User: The target is an HMA domain-containing protein from Cuscuta sect. Cleistogrammica.

Target sequence: MSNHEVCGMEMRINLDCPACCKKMDRILLRMKEIEKRKIDGKNNMVVVCGRFDYAEVAIKIRKKMRRRVEILDVQMFTAQPE

Starting nanobody, numbered sequentially along the chain: EVQLVESGGGLVQPGGSLRLSCTTSTSINSIFSMGWYRQAPGKQRELVASILARTRINYADSMKGRFTISRDNARNTVFLEMNNLTTEDTAVYYCNAEVFRGGGGTQDYWGQGTQVTVSS

Modelled complex:
Amino acid sequence: MSNHEVCGMEMRINLDCPACCKKMDRILLRMKEIEKRKIDGKNNMVVVCGRFDYAEVAIKIRKKMRRRVEILDVQMFTAQPE
Amino acid sequence: EVQLVESGGGLVQPGGSLRLSCTTSTSINSIFSMGWYRQAPGKQRELVASILARTRINYADSMKGRFTISRDNARNTVFLEMNNLTTEDTAVYYCNAEVFRGGGGTQDYWGQGTQVTVSS
Repeated sequence: MSNHEVCGMEMRINLDCPACCKKMDRILLRMKEIEKRKIDGKNNMVVVCGRFDYAEVAIKIRKKMRRRVEILDVQMFTAQPE
Repeated sequence: EVQLVESGGGLVQPGGSLRLSCTTSTSINSIFSMGWYRQAPGKQRELVASILARTRINYADSMKGRFTISRDNARNTVFLEMNNLTTEDTAVYYCNAEVFRGGGGTQDYWGQGTQVTVSS
């Protein structure tokens, strides 16, 4: 069933200042399709997971951050039943 | 129900080493992260090390270089190798997994803990 599949996406994005990391966190928090996120500013890395089209999410992030987004990996996870 | 079983704790002399193991009852394909936390008496539980999205590793700053986290995906097992132990490392060590749920997001699961005691 497709509702048990979770898309995980790892992106490289320049997060060279604390304000950039805070902005990223605000943007991801407002995107309801993102169910789990991890921001690693030291390594310019963002991981997002959820039930979404990864290309659409990457485009939204690029537009809102006004920075290049490099998709490093996309994985599918299987959610445990409720 | 997801179950986590820790092993490998015990008594060790300062400067010694221990290897902790944690086996999960669920497939790695459902896991966002696995890791180790510790709690000394009277202190809050703190992160020791974790693995995210199968490849990323995070450490607490004070433990970098002494502790190594690794995993065996075929056996659903994560390891914590602890070297150059001091009495300040004495604590109960807990395995944690963040597991994706069908209703959305993740849920945390915890093992029962394994005691590590560093003493002369």

Expert: All structures and outcomes here come from computed predictions, not from measurements.

User: What does R56Y do to the nanobody?

Expert: It scores about level with the starting design, which remains the baseline. In CDR2, R56 forms a salt bridge with target D40. Tyrosine hydrogen-bonds to D40 instead and lies against target K38, D40 and V47, apparently an even trade.

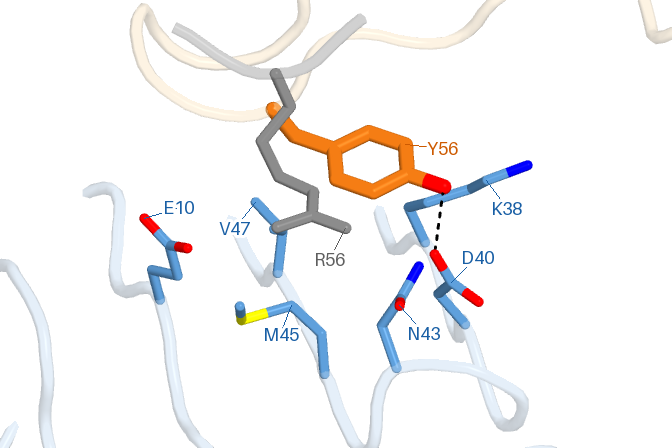
R56Y near target K38, D40 and V47, with the old side chain gray, the new one orange and target residues blue. Only one of the repeated predictions is pictured each time, with dashes for its possible hydrogen bonds; the text goes by what most predictions agree on, which may be fewer bonds.

User: And A53I, in the same loop?

Expert: This mutant is superior by the score and becomes the baseline. Alanine offers only a backbone hydrogen bond to target Q75. Isoleucine keeps it and reaches target V47 and F77, probably helping by covering their hydrophobic surface. Framework D61 also gains a salt bridge with target K42.

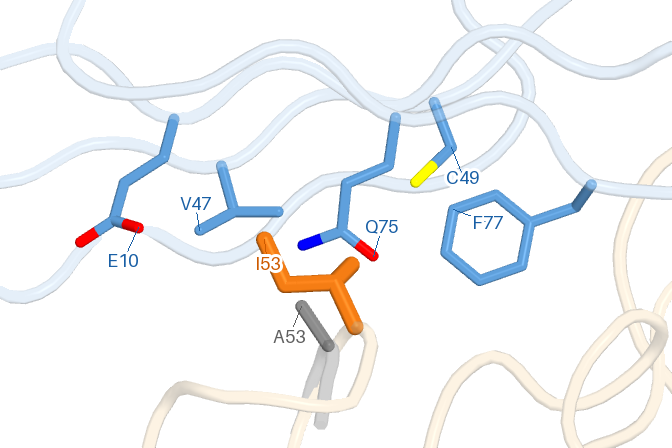
A53I beside target V47, Q75 and F77.

User: How does G105S fare in CDR3?

Expert: It is predicted to be harmless but brings no gain, so glycine stays. Serine loses the backbone hydrogen bond to target E35, which binder G104 takes over. Binder T106 gains a bond to target K36, while the loop gives up contacts with target R51 and Q80. These shifts may cancel out.

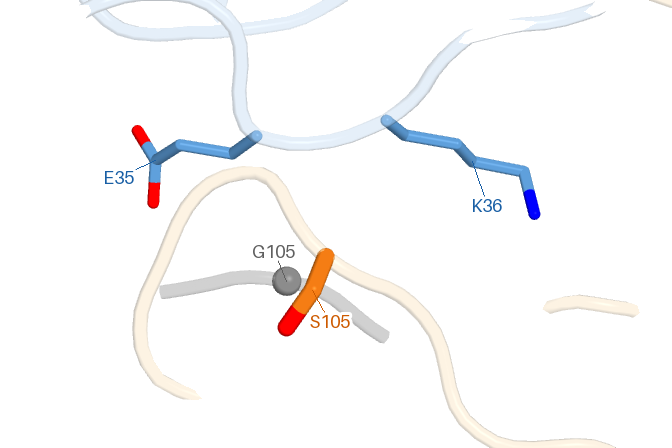
G105S beside target E35 and K36.

User: What about R56V?

Expert: The mutant is expected to be a stronger binder, and the replacement is kept. Arginine pairs with target D40 and, in this baseline, touches M45. Valine gives up the salt bridge and nestles against target E10, M45 and V47, suggesting that close packing here is worth more than the charge pair.

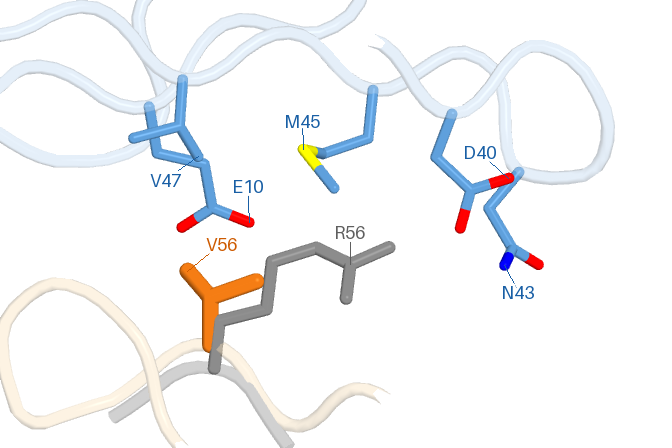
R56V among target E10, D40, M45 and V47.

User: What happens with I53A, now that V56 is present?

Expert: It scores far below the baseline, so I53 stays. The backbone bond to target Q75 survives, but alanine cannot reach V47 or F77. Binder T55, V56 and D61 also lose contacts with target Q75, E10 and K42, respectively. Isoleucine seems to help seat the surrounding region as well as filling its own site.

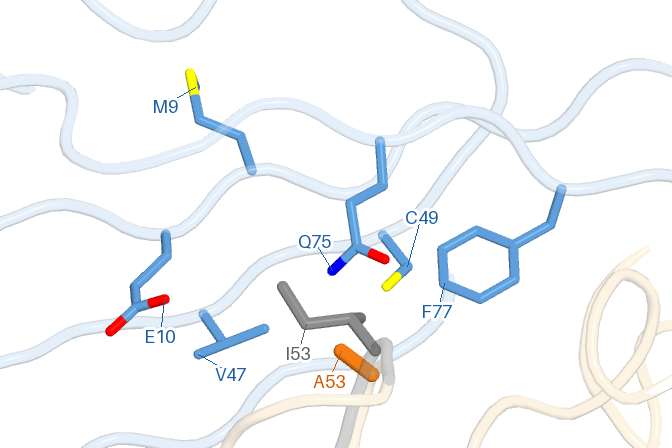
I53A near target V47, Q75 and F77.

User: How does V56Y compare?

Expert: The score is essentially unchanged, and the baseline keeps valine. Both side chains rest on target E10, M45 and V47. Tyrosine adds packing and a hydrogen bond with target D40, but perhaps that only repays the cost of displacing water from the carboxylate.

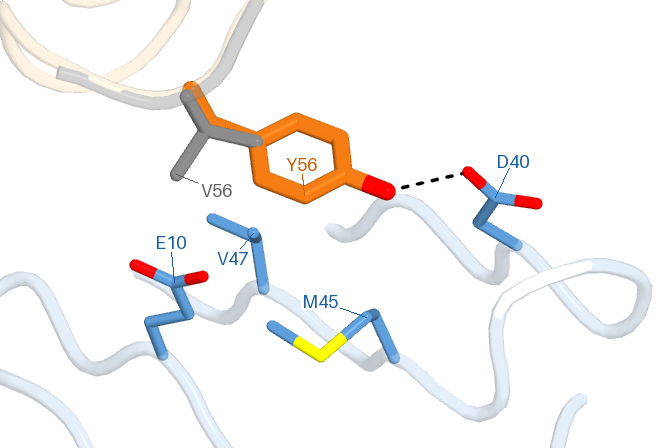
V56Y with target E10, D40, M45 and V47.

User: What does I31V+L52E+I53V do?

Expert: The combination is inferior by the score and is dropped. Binder position 31 only grazes target F77 either way. E52 turns leucine's packing against target K38 into a salt bridge, and the smaller V53 retains isoleucine's partners. However, binder V56 loses target V47, and binder D61 loses its salt bridge. Looser packing may be responsible, though no single replacement can be blamed.

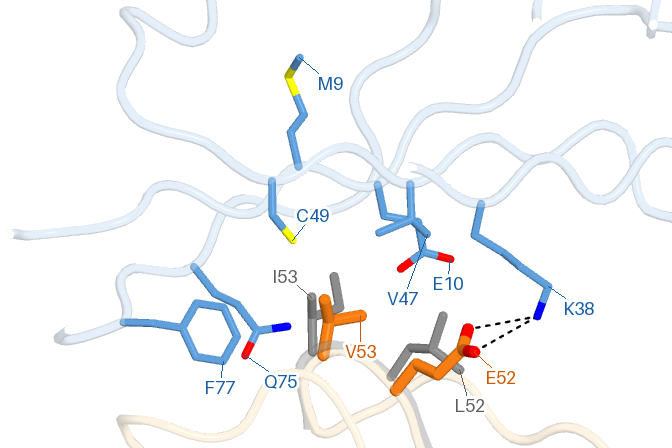
I53V and L52E near target K38, V47, Q75 and F77.

User: And S30D, in CDR1?

Expert: It is predicted to be very harmful, so serine stays. S30 hydrogen-bonds to the backbone of target T78, whereas aspartate makes only glancing contact. Binder T26, N29 and T55 also lose hydrogen bonds to target Q80, T78 and Q75, respectively. A likely cause is that aspartate, larger and charged, cannot donate a bond as the hydroxyl does and unsettles its neighbors.

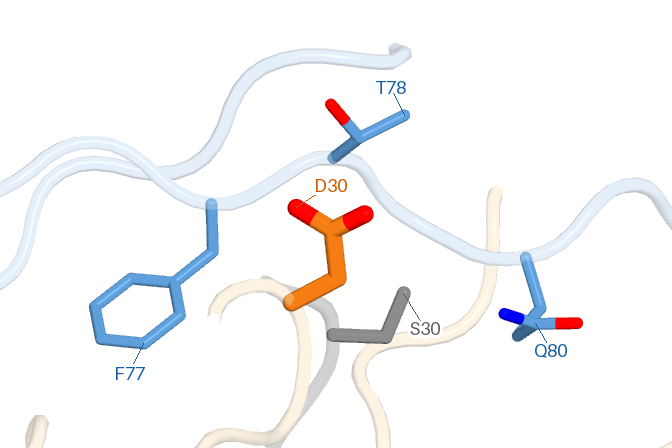
S30D beside target F77, T78 and Q80.

User: What is the outcome for F32W+V56Y+G103R?

Expert: This mutant scores above the baseline, and all three replacements carry forward. In CDR1, F32 covers target K36 and C49, and the broader tryptophan extends to R37, V47 and V48 as well. Y56 again adds a hydrogen bond to target D40. In CDR3, R103 keeps glycine's backbone bond to target E82 and adds packing and a salt bridge there. V56Y alone is neutral, which hints at the other two, but their shares cannot be separated.

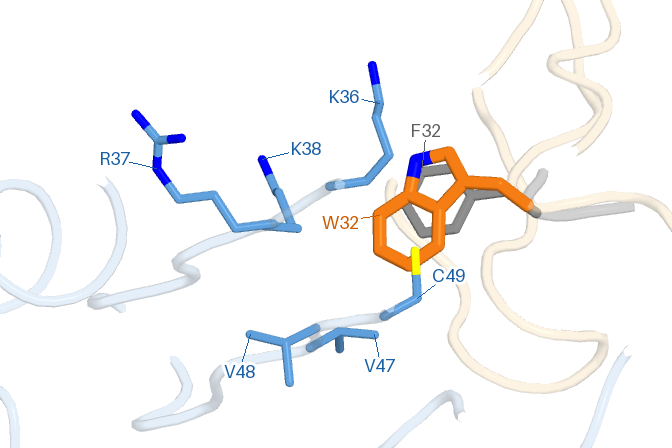
F32W against target K36, R37, V47, V48 and C49.

User: What about G105N?

Expert: The mutant is expected to be a weaker binder and is set aside. Asparagine loses glycine's backbone bond to target E35 and merely brushes E82. Although binder G104 picks up E35, binder R101 loses its bond to target R51, and W32 and R103 each lose some packing. The loop may need to rearrange to fit this side chain.

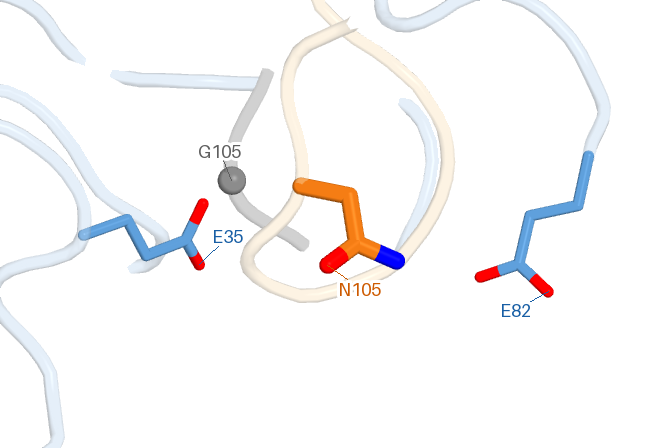
G105N near target E35 and E82.

User: How does W32L fare?

Expert: It is far inferior by the score, so tryptophan remains. Leucine holds on to target K36 and C49 but loses R37, V47 and V48. Binder S30 and T55 also lose hydrogen bonds, despite some new CDR2 packing. This stretch of target strands appears to suit a broad aromatic face.

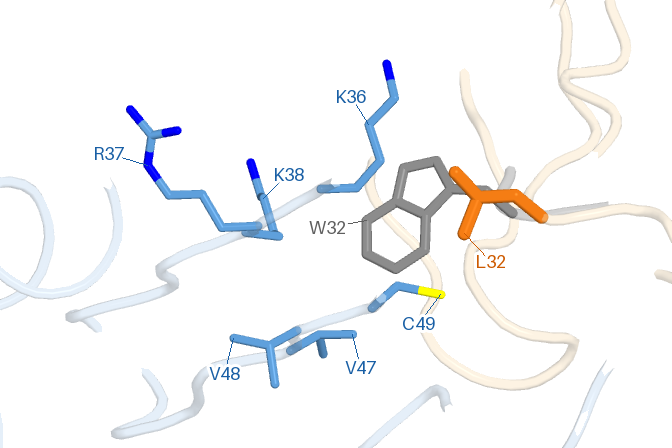
W32L against target K36, R37, V47, V48 and C49.

User: And I31L+G104Y+G105N?

Expert: Together they score far below the baseline, and none is kept. L31, like isoleucine, hardly reaches target F77. Y104 leans on target E35, which glycine only skims, but N105 loses the backbone bond to that residue. The other losses seen with G105N recur, even as binder R101 gains contacts with target Q80 and P81. Removing adjacent glycines may strain the loop, though the individual effects are unresolved.

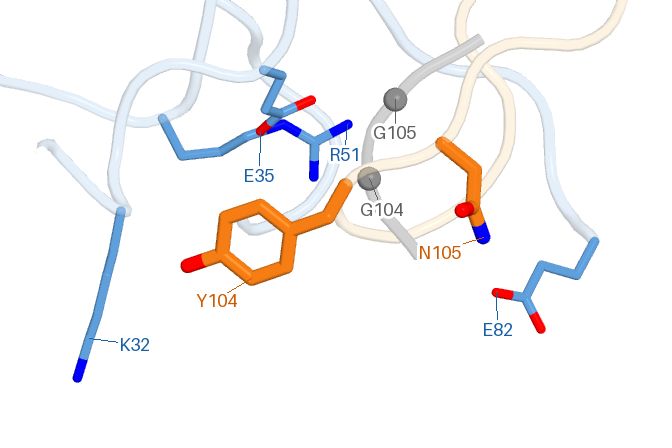
G104Y and G105N near target E35, R51 and E82.

User: What does Y56F do?

Expert: This replacement is predicted to be harmful, so tyrosine stays. The ring still meets target D40, M45 and V47, but without the hydroxyl it loses the D40 hydrogen bond and the packing against E10. Valine also lacks that bond yet reaches E10 and matches tyrosine in the earlier comparison, so the E10 contact may be the more telling loss.

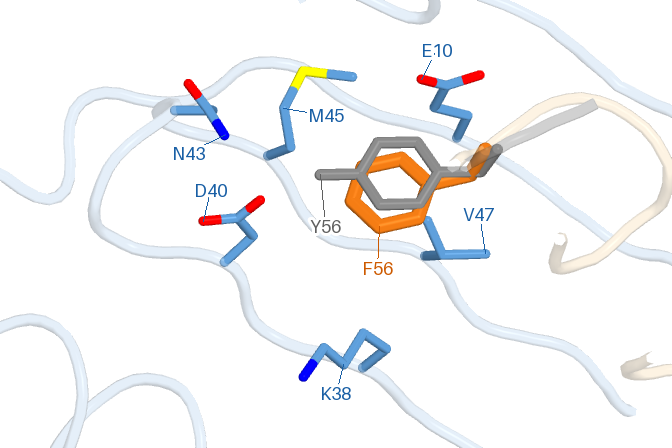
Y56F among target E10, D40, M45 and V47.

User: How about I53Q+R54I+V99L?

Expert: The mutant scores below the baseline and is not adopted. Polar Q53 keeps target F77 but loses V47 and the bond to Q75. I54 trades arginine's hydrogen bonds to target Q75 and M76, and its contact with F77, for packing against G8, M9 and Q75. L99 touches target Q80 just as valine does. The CDR2 losses are a plausible cause, but are not isolated here.

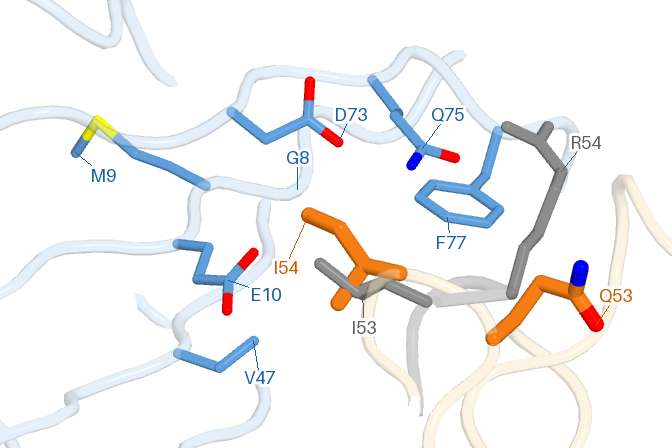
R54I and I53Q near target G8, M9, V47, Q75 and F77.

User: What happens with L52Q+Y56H+R103T?

Expert: Weaker binding is expected, and the baseline stands. Q52 still lies against target K38. H56 hydrogen-bonds to target E10 and D40 but no longer packs against E10, while T103 contacts target E82 without a salt bridge. Most partners are retained, so the contacts do not single out a cause.

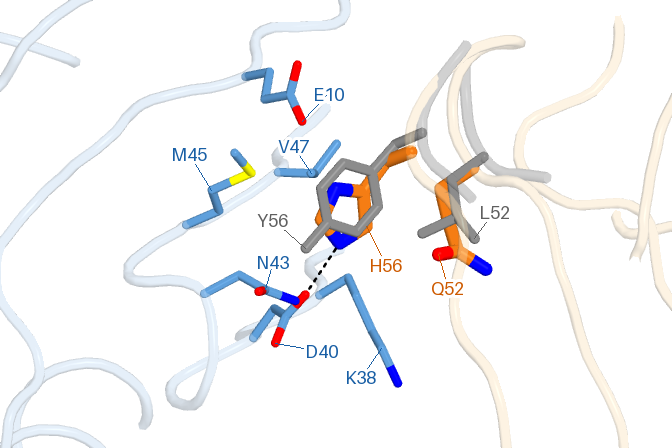
Y56H and L52Q near target E10, K38, D40, M45 and V47.

User: And I53F?

Expert: It is inferior by the score, so isoleucine stays. Phenylalanine touches more of the target, spreading over G8, M9, D73 and Q75 as well as V47 and F77. Yet its backbone bond to Q75 disappears, and binder R54 loses target M76 and F77. The ring probably crowds its neighbor out of place.

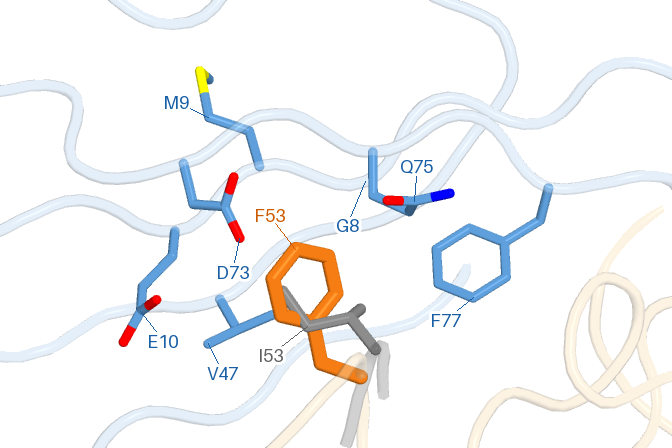
I53F among target G8, M9, V47, D73, Q75 and F77.

User: Which design is best overall, and what does this target want from a binder?

Expert: The best is F32W+A53I+R56Y+G103R, which scores far above the start and has a confidently predicted interface.

Its sequence: EVQLVESGGGLVQPGGSLRLSCTTSTSINSIWSMGWYRQAPGKQRELVASILIRTYINYADSMKGRFTISRDNARNTVFLEMNNLTTEDTAVYYCNAEVFRGRGGTQDYWGQGTQVTVSS

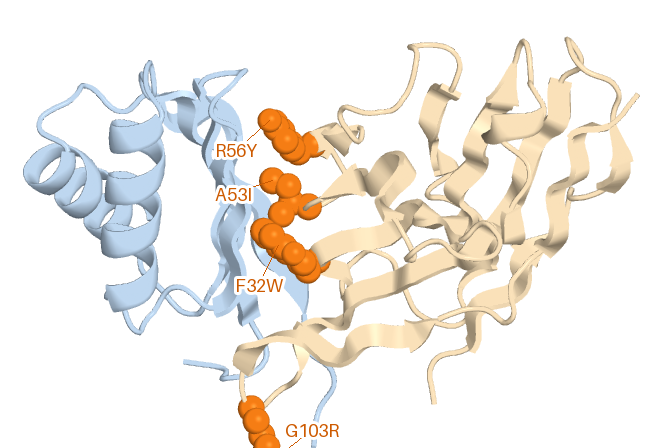
The whole final complex, with the target pale blue, the binder pale orange and side chains that differ from the start as orange spheres.

The predictions favor well-fitted packing on the target's strands around V47. That means a broad aromatic at binder position 32, isoleucine at 53 against target V47 and F77, and valine or tyrosine at 56, spanning target E10, M45 and V47.

Around this core, they favor keeping the polar contacts: the small hydroxyl of binder S30 at the backbone of target T78, and the CDR2 hydrogen bonds to target Q75. In CDR3, the best design pairs R103 with target E82 and lays F100 across target V6, C49, F77 and A79, though neither is tested alone. Glycines suit binder positions 104 and 105, with serine tolerated at 105.

On the binder, the predictions argue against aspartate at 30, leucine at 32, phenylalanine at 56, asparagine at 105, and a side chain at 53 as small as alanine or as bulky as phenylalanine. They also caution against adding contacts at the expense of the neighboring hydrogen bonds.